# Changing a minibinder against a Bacteroidota response regulator transcription factor

Target sequence: MKKPIRIAVVDDHAMVREGFISRLKENEELEVVLDAGNGIELLEKLKKRTVDVVLLDLEMPEMDGFETTEKLSQKYPDIKTIIVSSHNEEAFINHLLKNGARGFILKENGSETLVDAIYSVIENGYYFNDRISKAMLNGLLKSETIKPSFNKVDLTPREIEIIRLMSKEYTTREIAEKLFVSIRTIDGHRERIFEKTKARNAIGIIMYAVKHNLLD

Starting binder: QPPPYPYNPALSALALILVAQKKGKKLDLPKVIDEYFDIVEEGREKGLTREQVFEKGKKMIESQ

Backbone model:
Amino acid sequence: MKKPIRIAVVDDHAMVREGFISRLKENEELEVVLDAGNGIELLEKLKKRTVDVVLLDLEMPEMDGFETTEKLSQKYPDIKTIIVSSHNEEAFINHLLKNGARGFILKENGSETLVDAIYSVIENGYYFNDRISKAMLNGLLKSETIKPSFNKVDLTPREIEIIRLMSKEYTTREIAEKLFVSIRTIDGHRERIFEKTKARNAIGIIMYAVKHNLLD
Amino acid sequence: QPPPYPYNPALSALALILVAQKKGKKLDLPKVIDEYFDIVEEGREKGLTREQVFEKGKKMIESQ
């Protein structure tokens, strides 16, 4: 049985939140499990509810989206935060990456971008346009904190094959097609790969693979 | 709008750059990253396959 992706919607305008909730309910794989008008309310509700993805507006009273993103990354590192904003400012984007945001979309881009962003942060760990992706890459490659952990683990030949396809940016669906298996089968392999390598996302998998010479 | 093709070039860029660095290449990272994304954008415009774009990026990085 496949569990739905659990979503929190955070925006200080109730009608915006309700619009997002209504749109997300059209997808059986997504479940809105809480909503909040600000970061303080969100953090209080998270004490009693499990959330996979937070959709977060930047400009809120009490605790804005910048502070909220920082606190989420510290207290709930497994939650994927997607910023939904009317503003496309590069300085905001770099600040949010430093504080742990994993996705950024513009409100004007419509609900289909929102759904794609949710699936992407769950599957790959992030959803950014090319400009933000370049900024992320520069930060990752300059940082001494990019150190692959790692005991070598006993990966199967199939798991190694999947890692190599992930490094070429094939999605779970594309990998399933190329290997002539179900998407669920690939999801199962990915879960084992993450468990064995201790990686938290696709970036971590790539770093593991480079360290252990799986990508030559 | 659907995501650009490739869906997320950051992963393939990261993989290629890290492999090159492990092999001893000293790369001008901002320049190499920009050039890789230019290769991706050109591939989108020309309808190149993901594999074709990946191989062009790999050759560019290896030529550095």

All structures and effects reported here come from computational prediction, not measurement.

## Trial 1: I to L at position 33, E to R at position 41

Problem: In binder helix 2, I33 touches target K134, L137 and N138, while E41 lies near the like-charged target D130. How do the changes compare with the start?

Solution: The pair is predicted to be beneficial and becomes the reference, the best design so far. L33 keeps the same partners, and R41 makes no stable contact. Relief of charge repulsion may help, but neither change is tested alone.

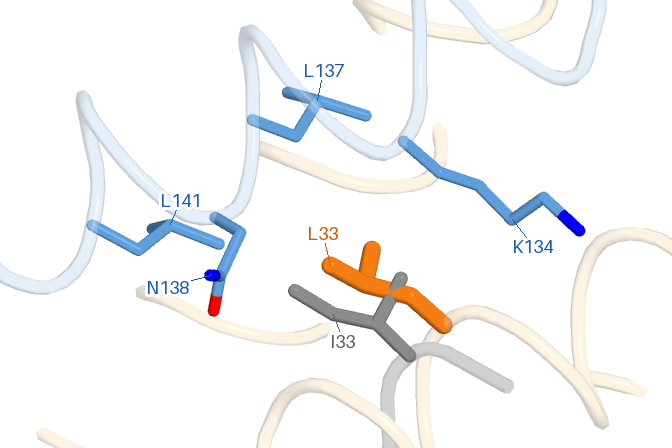
I to L at position 33 beside target K134, L137 and N138, with the old side chain gray, the new orange and target residues blue. In every panel, a dashed line is a polar contact in that particular model; a bond that most other predictions lack is treated as absent in the text.

## Trial 2: F to N at position 37

Problem: Binder F37, in helix 2, rests against target D130, S133, K134 and L137. What does a small polar residue do here?

Solution: The predicted effect is negative, so F37 stays. N37 only grazes target N129 and D130, probably lacking the ring's broad packing surface.

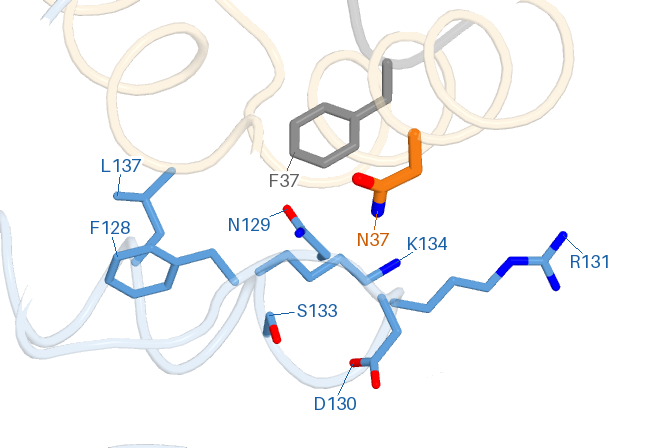
F to N at position 37, with target D130, S133, K134 and L137.

## Trial 3: A to I at position 15

Problem: Binder A15, in helix 1, brushes target S167, I206, V210 and L215. How does isoleucine fare?

Solution: It is predicted to be strongly deleterious and is dropped. The binder cannot be placed reliably, so contacts offer no explanation. Branching next to the backbone may suit this helical site poorly.

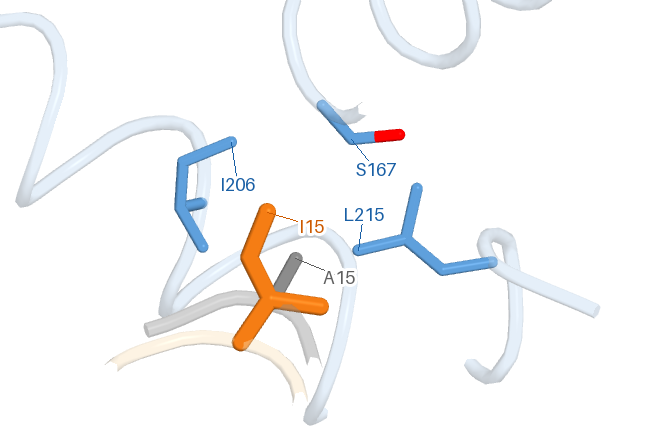
A to I at position 15, with target S167, I206 and L215.

## Trial 4: P to G at position 9

Problem: Binder P9, in the loop before helix 1, makes only glancing contact with target E169. What follows from glycine?

Solution: The predicted effect is positive, and G9 joins the reference. Its backbone hydrogen bonds to target E169, although binder S12 loses such a bond. Glycine has flexibility and a backbone NH that proline lacks, and either may help.

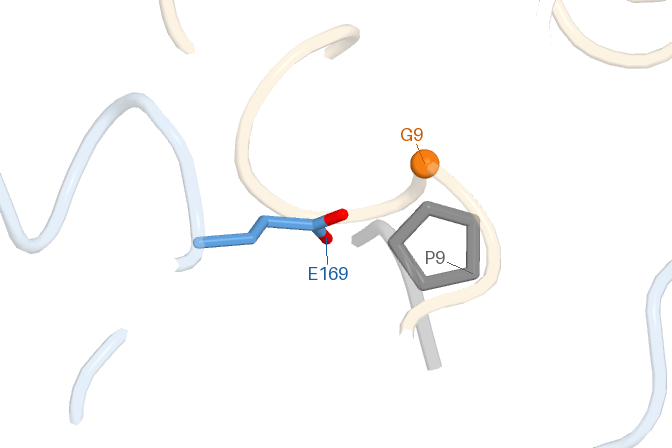
P to G at position 9, with target E169.

## Trial 5: N to E at position 8, Q to E at position 21

Problem: Binder loop residue N8 hydrogen bonds to target S133 and the F128 backbone. Binder Q21, in helix 1, skims target L141. What do two glutamates do?

Solution: The pair is predicted to be strongly deleterious and is discarded. E8 merely brushes target E169, and E21 has no lasting contact. Losing N8's bonds may matter, but the two effects cannot be separated.

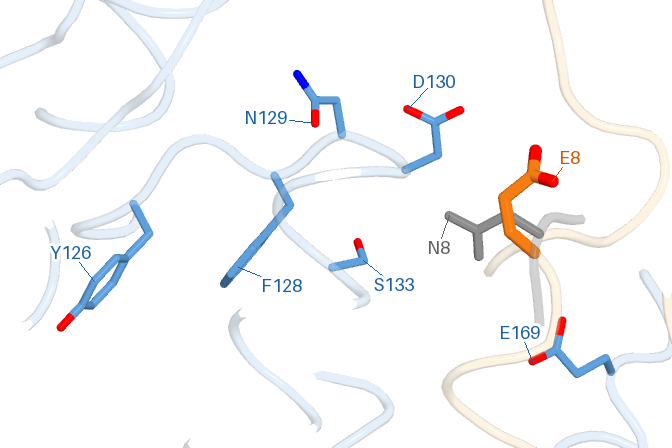
N to E at position 8, with target F128, S133 and E169.

## Trial 6: P to A at position 2, I to V at position 17

Problem: Binder loop residue P2 touches target E29, and binder I17, in helix 1, touches target L141. What happens when both shrink?

Solution: The predicted effect is negative, leaving the reference unchanged. A2 has no consistent partner, while V17 still meets target L141. Reduced packing at either site could be responsible.

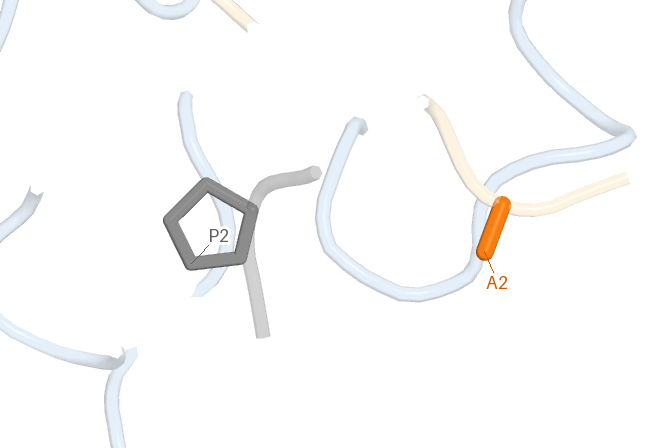
P to A at position 2, with the old binder overlaid on the new pose and no target residue near enough to draw.

## Trial 7: N to P at position 8

Problem: Binder N8 bonds to target S133 and the F128 backbone. How does proline compare in this loop?

Solution: Proline is predicted to be deleterious, so N8 remains. P8 leans on target E169 instead. As with E8, both hydrogen bonds disappear, suggesting that asparagine's amide is useful here.

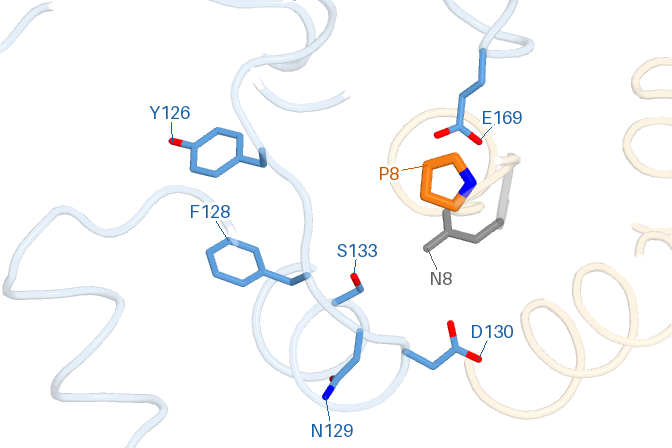
N to P at position 8, with target F128, S133 and E169.

## Trial 8: L to E at position 11, L to Q at position 33

Problem: Binder L11, in helix 1, touches target N124, Y126, A202, I203 and E169, also bonding to E169 through its backbone. Binder L33 meets target K134, L137 and N138. What do polar replacements do?

Solution: The predicted effect is strongly negative, and both leucines stay. No dependable pose emerges. Burying charge against a nonpolar surface is generally costly, which makes E11 suspect, though Q33 may contribute.

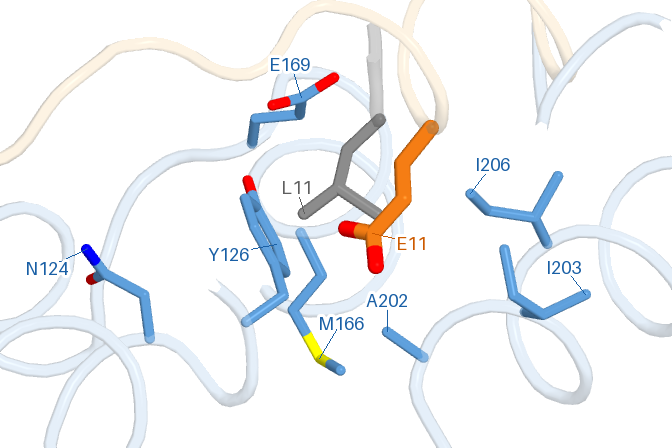
L to E at position 11, with target Y126, E169, A202 and I203.

## Trial 9: A to I at position 10

Problem: Binder A10, early in helix 1, touches target Y126 and bonds to target E169 through its backbone. What does a larger side chain do?

Solution: The change is predicted to be beneficial and enters the reference. I10 keeps the backbone bond and now meets target S133 and M136, probably filling space that alanine leaves open. Binder L11 also reaches target I206, and binder S12 regains its backbone bond to E169.

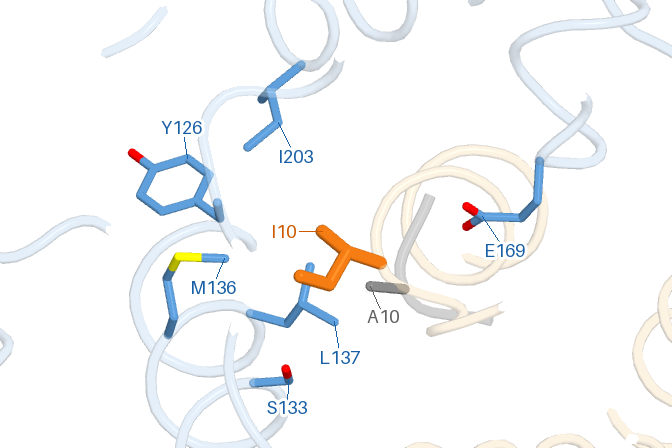
A to I at position 10, with target Y126, S133, M136 and E169.

## Trial 10: A to Y at position 15, R to K at position 50

Problem: Binder A15 lightly touches the target. Binder R50, in helix 3, contacts target Y170, bonds to the E169 backbone and forms a salt bridge with E174. How does this pair fare?

Solution: It is predicted to be neutral and is not kept. K50 preserves those interactions, while Y15 lies against target S167, I206, V210 and L215. Size alone therefore seems not to explain the I15 result, although opposing effects could cancel here.

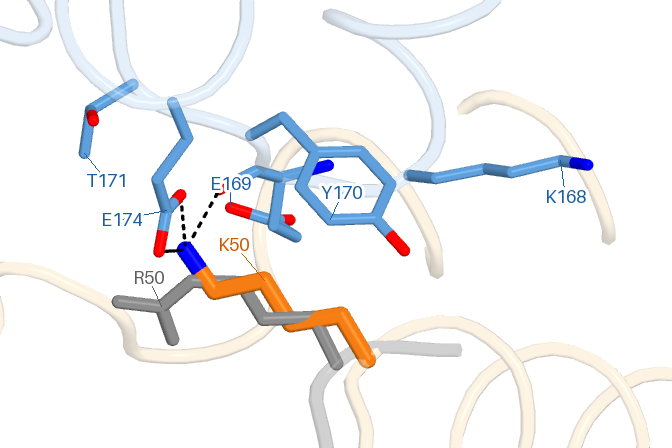
R to K at position 50, with target E169, Y170 and E174.

## Trial 11: L to M at position 14, L to V at position 18

Problem: In binder helix 1, L14 touches target L137, I203, I206 and M207, and L18 touches target L141 and V210. What do other nonpolar shapes do?

Solution: Together they are predicted to be deleterious, so the reference stands. M14 loses target I206, and V18 trades target L141 for I146. Side-chain shape seems to matter, at one position or both.

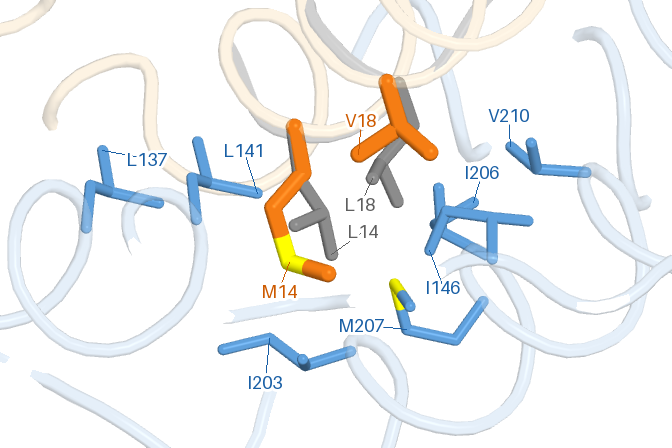
L to M at position 14 and L to V at position 18, with target L141, I146, I206 and V210.

## Trial 12: L to A at position 29, F to L at position 37

Problem: In binder helix 2, L29 touches target L141, and F37 spans target D130, S133, K134 and L137. What happens with smaller nonpolar residues?

Solution: The predicted effect is strongly negative, and neither is kept. A29 still meets target L141, but L37 retains only target K134. Losing the ring is a plausible cause, as in trial 2, though A29 may add to the cost.

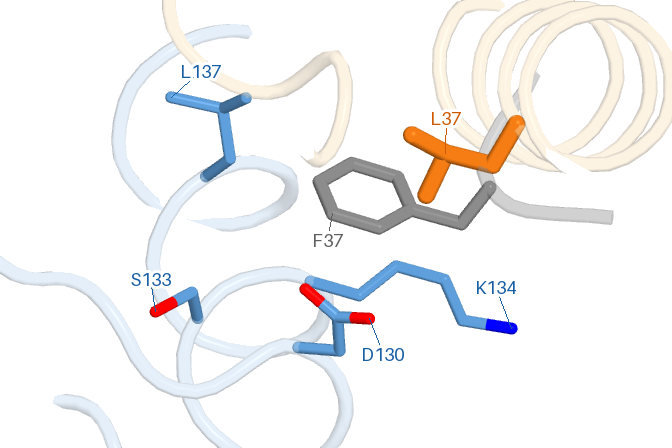
F to L at position 37, with target D130, S133, K134 and L137.

## Trial 13: L to K at position 29

Problem: Binder L29 rests on target L141. What does a charged replacement do?

Solution: Lysine is predicted to be neutral, and L29 is retained. K29 still touches target L141 and hydrogen bonds to its backbone. Its long carbon chain may stand in for leucine.

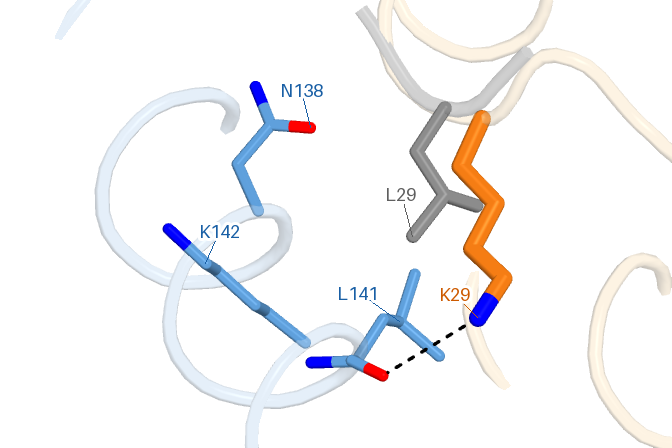
L to K at position 29, with target N138, L141 and K142.

## Trial 14: Y to R at position 5

Problem: Binder loop residue Y5 touches target T171. How does arginine compare?

Solution: The predicted effect is positive, and the reference takes R5. It lies against target Y119 and forms a salt bridge with target E123, so complementary charge probably helps.

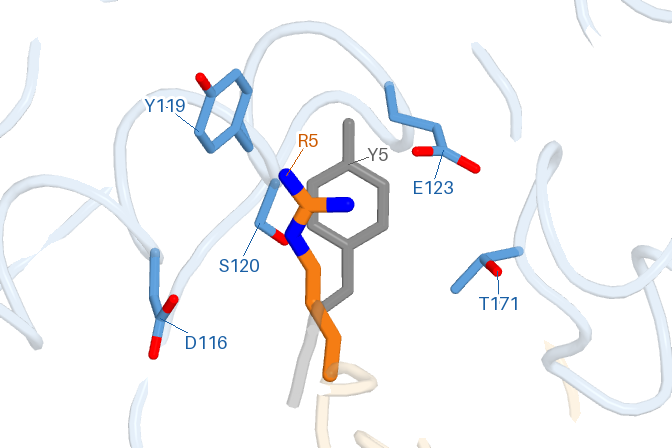
Y to R at position 5, with target Y119, E123 and T171.

## Trial 15: F to Y at position 37

Problem: Binder F37 covers target D130, S133, K134 and L137. What does adding a hydroxyl do?

Solution: The change is predicted to be neutral, so F37 stays. Y37 keeps the same partners, suggesting that the ring is what counts.

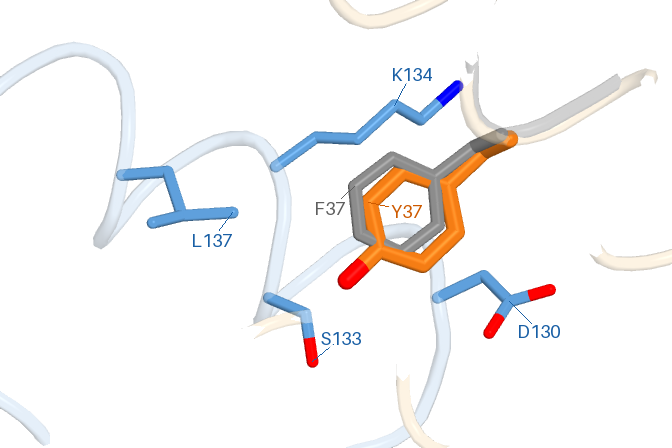
F to Y at position 37, with target D130, S133, K134 and L137.

## The final design

The best design comes from trial 14 and carries R5, G9, I10, L33 and R41. Together these changes are predicted to be strongly beneficial relative to the start, with a confidently modelled interface.

Final binder: QPPPRPYNGILSALALILVAQKKGKKLDLPKVLDEYFDIVREGREKGLTREQVFEKGKKMIESQ

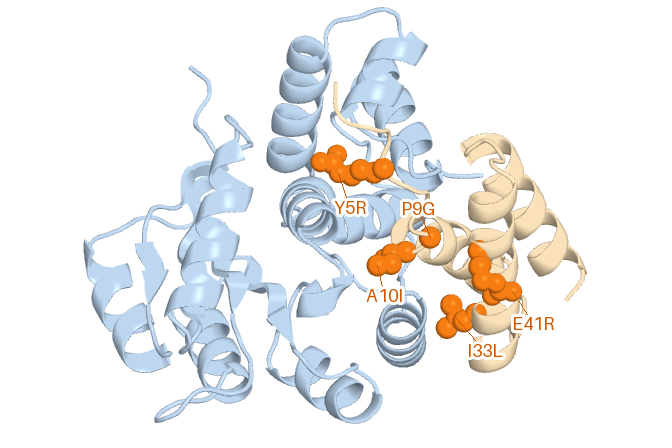
The final complex, with the target pale blue, the binder pale orange and side chains differing from the start as orange spheres.

## What the predictions favor

The predictions favor nonpolar side chains at binder positions 10, 11, 14, 17 and 18, covering target M136, L137, L141, I203, I206 and V210. Binder positions 9 to 12 offer backbone hydrogen bonds to target E169, with glycine preferred over proline at 9. Binder helix 2 contributes leucine at 33 and needs an aromatic ring at 37, while 29 tolerates lysine.

Complementary charges complete the modelled interface: binder R5, D34, R44, R50 and E51 pair with target E123, K134, D130, E174 and K168, respectively.

In the binder, the predictions argue against isoleucine at 15, polar residues at 11 and 33 together, and losing the ring at 37. They also disfavor proline in place of N8, although N8's hydrogen bonds do not persist in the final model.